Reading a minibinder's interface with a globin

A tryptophan in one helix of this Actinomycetota globin meets the starting minibinder in two ways: it hydrogen-bonds to a binder serine and lies against a binder leucine.

Target sequence: MTSLPFHPTGPDRSFYDRVGGRATFERLVREFYRGVAEDPLLRPMYPEEDLEGAIQRLTGFLEQYWGGPTTYSQERGHPRLRMRHLPFRVDFAARDAWLAHMRAAVDALQADGTLSPADEHQLWDYLERAAHAMVNAPSAP

Starting design, 63 residues: SYEDMSDEEILEEFFELLDEFPDANSPSDELGFMFFMASSAEDIRRIGEVLRKYYQKNYWENQ

In silico complex, binder last:
Amino acid sequence: MTSLPFHPTGPDRSFYDRVGGRATFERLVREFYRGVAEDPLLRPMYPEEDLEGAIQRLTGFLEQYWGGPTTYSQERGHPRLRMRHLPFRVDFAARDAWLAHMRAAVDALQADGTLSPADEHQLWDYLERAAHAMVNAPSAP
Amino acid sequence: SYEDMSDEEILEEFFELLDEFPDANSPSDELGFMFFMASSAEDIRRIGEVLRKYYQKNYWENQ
Repeated sequence: MTSLPFHPTGPDRSFYDRVGGRATFERLVREFYRGVAEDPLLRPMYPEEDLEGAIQRLTGFLEQYWGGPTTYSQERGHPRLRMRHLPFRVDFAARDAWLAHMRAAVDALQADGTLSPADEHQLWDYLERAAHAMVNAPSAP
Repeated sequence: SYEDMSDEEILEEFFELLDEFPDANSPSDELGFMFFMASSAEDIRRIGEVLRKYYQKNYWENQ
């Protein structure tokens, strides 16, 4: 085995950097929420009248998972009187609607070349698994 | 790793995280928390399974 000359910098980029950083994740999330905003099944599960806060929160969670900054950590000296859960019912229909809007958002990024096929596959696989994990109720009879 | 934790221990971590994000109020925030806690797709599945059981027991079975 020839000793490889050390490679001074093989690309050691996170997924975050490879796909375009925060701008890409924000586009994904904004396209997703465009669909949610007009979806009569999902919209009632999002109580904020202005979805900008929801957009920024989800963008921050996703970018952090894929190697971006951890900008949404906050110190809290608050009481623990918050409810012990997020009170919403997510059944298979809600999951499918959520996935449809995420699929459209991922398709938009793939169509304009932002996501390579391999990057799209990696991103979609995790989004799909998370949506399946989100289901917390049986389907309505 | 969540493979060695009980359901109750996983729930405690989730609710501690929920207390740190008082603006969280939607299904996408729950999904975000799962991504925040997880290091892998298997972690996401395990956390989601625990949350699903919690919701079913505490909300839907009593309805």

That tryptophan, target W98, faces the second of the binder's three helices. All structures and effects here come from computational prediction, and none has been confirmed by experiment. Each candidate is made from, and compared with, the best design so far, called the reference.

Problem: What does W60->M, in binder helix 3, do to binding?

Solution: Predicted affinity is about unchanged, and the reference stays. The tryptophan lies against target F88, R89, N136, A137 and P138 and hydrogen-bonds to the N136 backbone, whereas methionine only grazes R89. New contacts from helix 1 to target L86 and R76 may compensate.

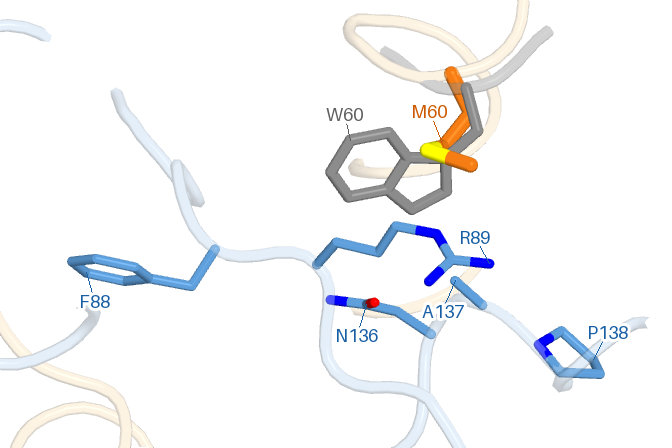
W60->M near target F88, R89 and N136, with the old side chain gray, the new one orange and target residues blue. Here and below, any dashes link polar atoms that lie close in one sampled model; the text counts only contacts that most of the models share.

Problem: How does A41->I, in helix 3, fare?

Solution: This candidate is predicted to bind far more tightly and becomes the reference. Alanine touches only target Y126, while isoleucine also reaches R129. The larger hydrophobic group probably covers more of the aromatic ring and the arginine's hydrocarbon stem.

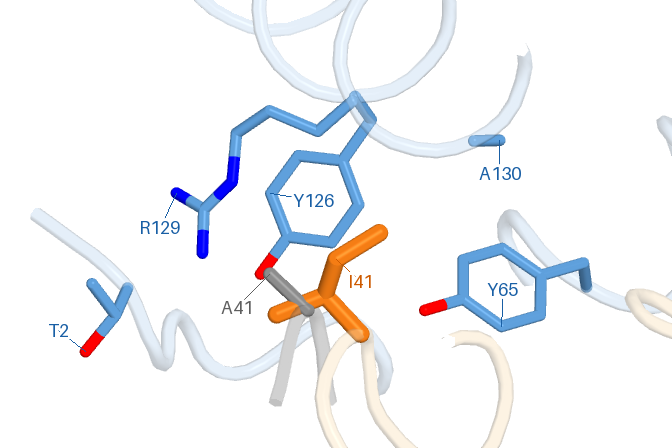
A41->I near target Y65, Y126, R129 and A130.

Problem: What follows from Y55->A, further along helix 3?

Solution: The calculation strongly disfavors it. Tyrosine rests against target P87 and N136, and with alanine the binder cannot be placed reliably. A methyl group may be too short to support this edge of the interface.

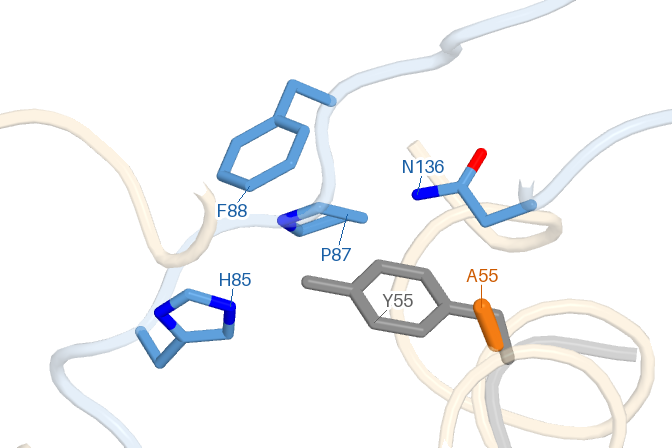
Y55->A overlaid on the earlier pose, near target H85, P87, F88 and N136.

Problem: What does reversing a helix 3 charge with R45->E do?

Solution: Predicted affinity increases, and the mutation is carried forward. Arginine has no consistent partner, but glutamate forms a salt bridge with target R129, plausibly turning repulsion into attraction. Binder F35 also gains contact with target W66, and binder I41 a backbone hydrogen bond to target Y65.

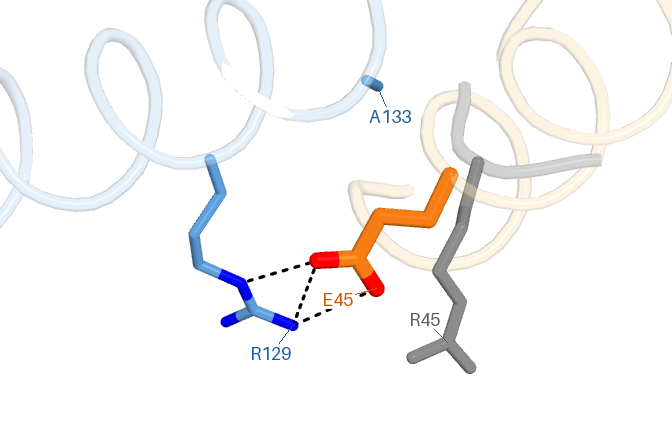
R45->E near target R129 and A133.

Problem: How does P22->F, in the loop between binder helices 1 and 2, compare?

Solution: It is far inferior by the score, and no dependable binding pose emerges. The proline has no persistent target contact, so lost contacts do not explain the result.

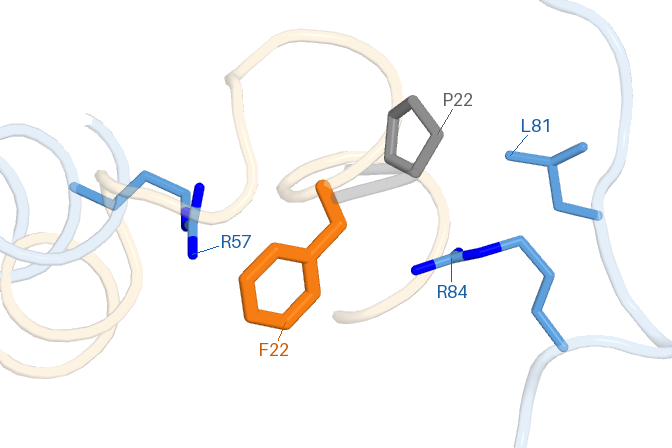
P22->F overlaid on the earlier pose, near target R57, L81 and R84.

Problem: What happens when N25->R in that loop joins I44->K in helix 3?

Solution: The pair is predicted to impair binding severely. In the reference, the asparagine skims target M45, P47, L86 and F88, and the isoleucine sits against target Y65 and A130. The candidate's placement is uncertain. Burying a lysine could be costly, but neither mutation is tested alone.

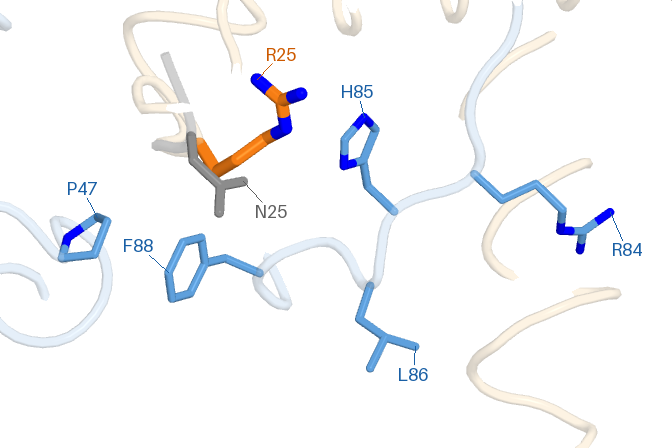
N25->R near target P47, L86 and F88.

Problem: What about F15->Y in helix 1 together with D23->R in the loop?

Solution: Predicted affinity decreases sharply. Position 15 goes from no regular contact to brushing target R82. Position 23 trades a like-charge approach to target E48 for a backbone hydrogen bond with R57. That looks helpful, but binder A24 and F35 lose target R57 and W66, respectively. The two mutations' effects cannot be separated.

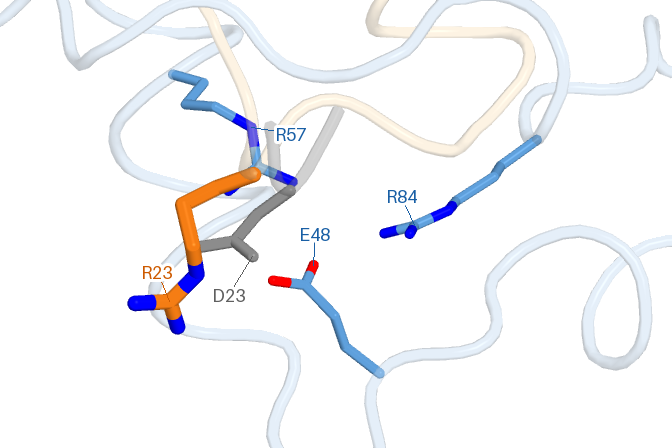
D23->R near target E48, R57 and R84.

Problem: How does the loop respond to P22->V?

Solution: The candidate is predicted to bind far more weakly and has no reliable pose. Valine is close to proline in size, which suggests that backbone shape matters more here than bulk.

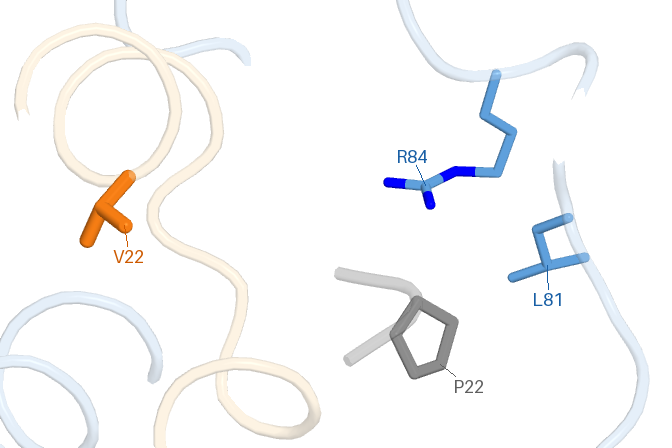
P22->V overlaid on the earlier pose, near target L81 and R84.

Problem: What does A24->T do in the same loop?

Solution: It is disfavored by the calculation. Alanine nestles against target R57, while threonine keeps no lasting contact. Its branched, polar side chain may fit this turn poorly.

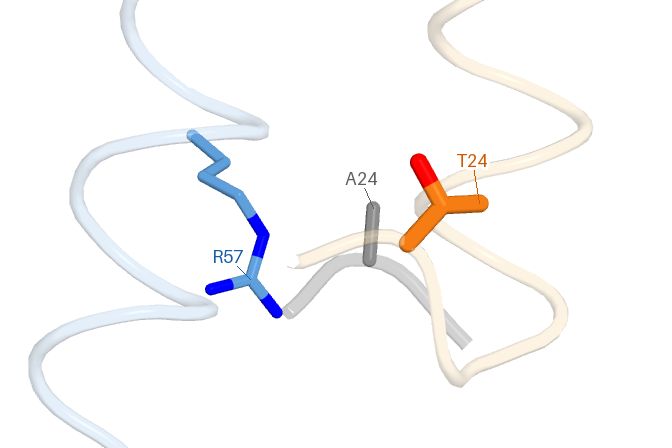
A24->T near target R57.

Problem: How does A24->Y in the loop fare alongside D29->W in helix 2?

Solution: This candidate is far inferior by the score. Both original residues engage target R57, the aspartate through a salt bridge. Tyrosine merely brushes target H85, tryptophan finds no stable partner, and the binder shifts. Added bulk, lost charge or both could be responsible.

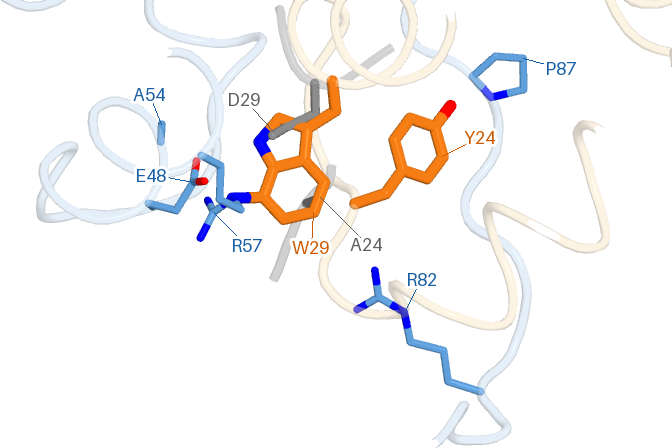
A24->Y and D29->W near target E48, R57 and R82.

Problem: What comes of a polar loop mutation, P22->N?

Solution: Predicted affinity decreases greatly, and the binder's position is unresolved. Asparagine often suits turns, but it lacks the ring that presumably restrains this one.

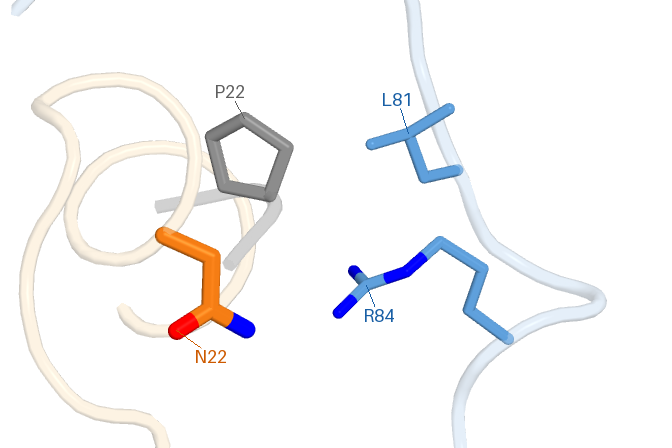
P22->N overlaid on the earlier pose, near target L81 and R84.

Problem: What is the effect of S40->M, in the loop before helix 3?

Solution: It is predicted to impair binding substantially. Serine lightly touches target Y65, whereas methionine settles against Y72. Other contacts rearrange, with gains at target Y126 but loss of the contact between binder F35 and target W66 and of binder I41's hydrogen bond. Serine often caps the start of a helix, a role that may be lost here.

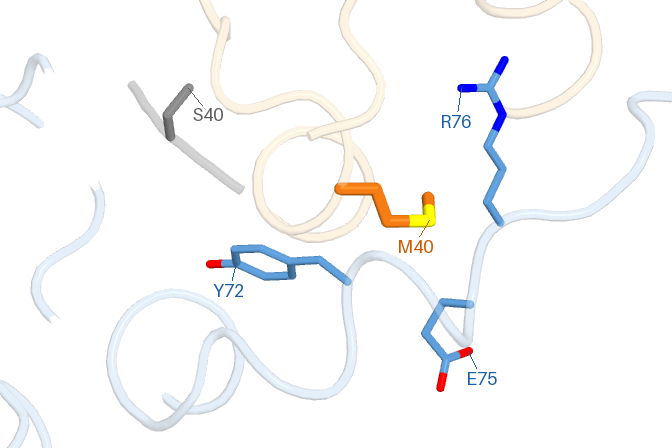
S40->M near target Y72, E75 and R76, with the old binder overlaid on the new pose.

Problem: How does P22->Q, in the first loop, compare?

Solution: The calculation strongly disfavors it and yields no trustworthy pose. Aromatic, branched and polar replacements behave alike, supporting the inference that proline shapes the loop for its neighbors.

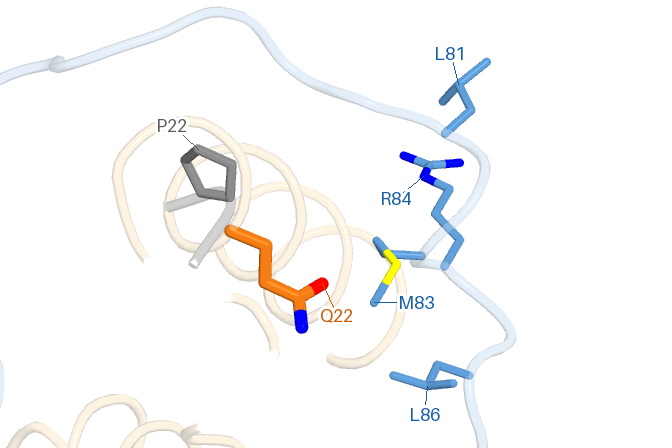
P22->Q near target L81, M83, R84 and L86.

Problem: What does Y55->R do in helix 3?

Solution: The score is about level, so the reference stands. Arginine gives up tyrosine's contact with target P87 but retains N136. Given the alanine result, reaching N136 may matter more than having a ring.

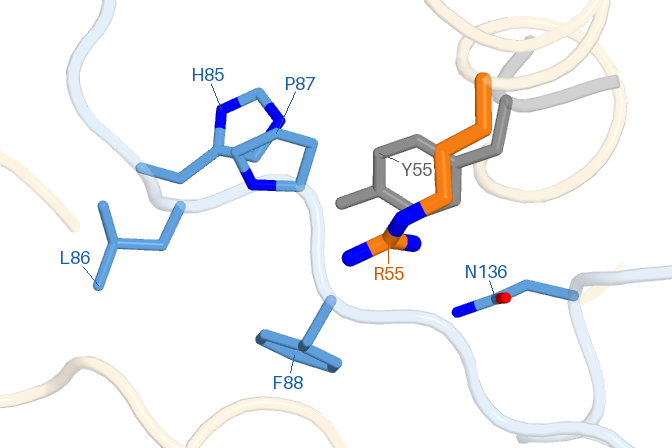
Y55->R near target P87, F88 and N136.

Problem: What follows from D29->N in helix 2?

Solution: The candidate is predicted to bind much more weakly. Asparagine still touches target R57 and removes a like charge near E48, but it cannot form the salt bridge. Binder D23 pairs with R57 instead, apparently without making up the loss, so the charge's location seems important.

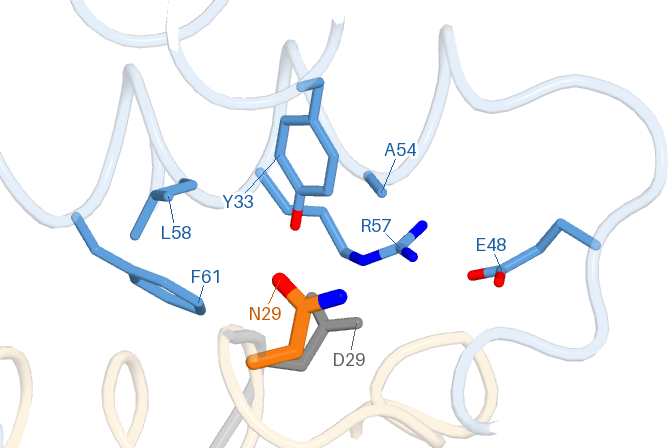
D29->N near target E48, R57 and F61.

Problem: How do F33->L in helix 2 and Y55->H in helix 3 fare together?

Solution: They are predicted to improve binding, and this candidate becomes the reference. Leucine keeps phenylalanine's contact with target F61. Histidine exchanges target P87 for L86 and F88, and adds a hydrogen bond to the existing N136 contact. Binder E12 also gains a salt bridge with target R84. A compact polar ring plausibly suits this target loop, but neither mutation can take sole credit.

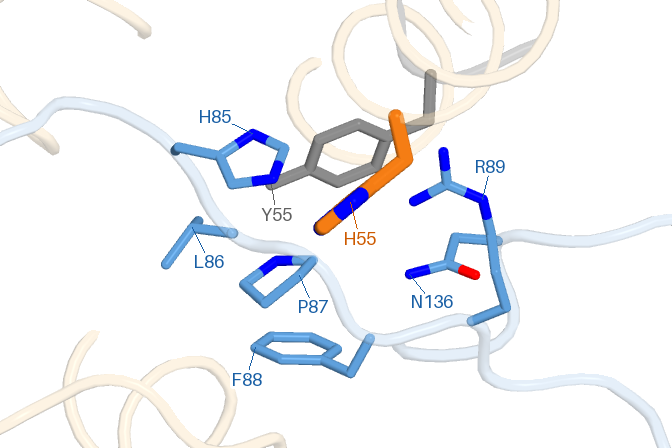
Y55->H near target L86, F88 and N136.

The best design overall carries F33->L, A41->I, R45->E and Y55->H. It is predicted to bind far more tightly than the start, with a confidently modelled interface.

Final sequence: SYEDMSDEEILEEFFELLDEFPDANSPSDELGLMFFMASSIEDIERIGEVLRKYHQKNYWENQ

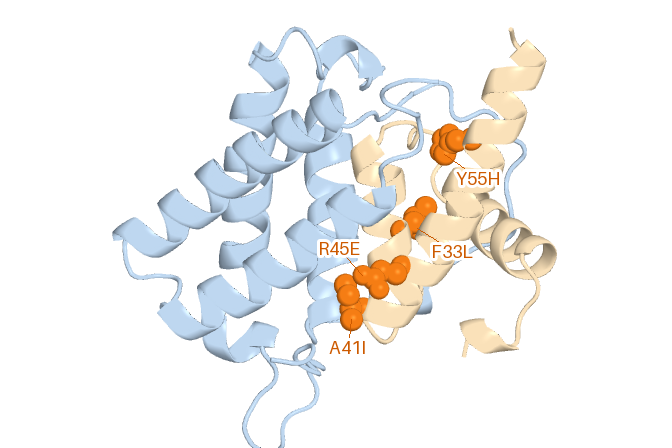
The final complex, with the target pale blue, the binder pale orange and side chains that differ from the start as orange spheres.

The predictions favor a hydrophobic center bordered by well-placed charges. In the modelled center, binder P27, L31, F35 and F36 cover a largely aromatic surface, and binder S28 hydrogen-bonds to target Y46 and W98, although no candidate varies these positions. Around it, the calculation prefers a larger hydrophobic residue at binder position 41 against target Y126, and acidic residues at 45 and 29 facing target R129 and R57. Position 55 appears to need a side chain that reaches target N136, with histidine favored when paired with leucine at 33. Position 60 tolerates methionine.

The predictions also favor keeping binder P22, A24 and S40, however modest their contacts look. They argue against replacing the loop proline, enlarging those small loop residues, neutralizing binder D29 or trimming position 55 to alanine.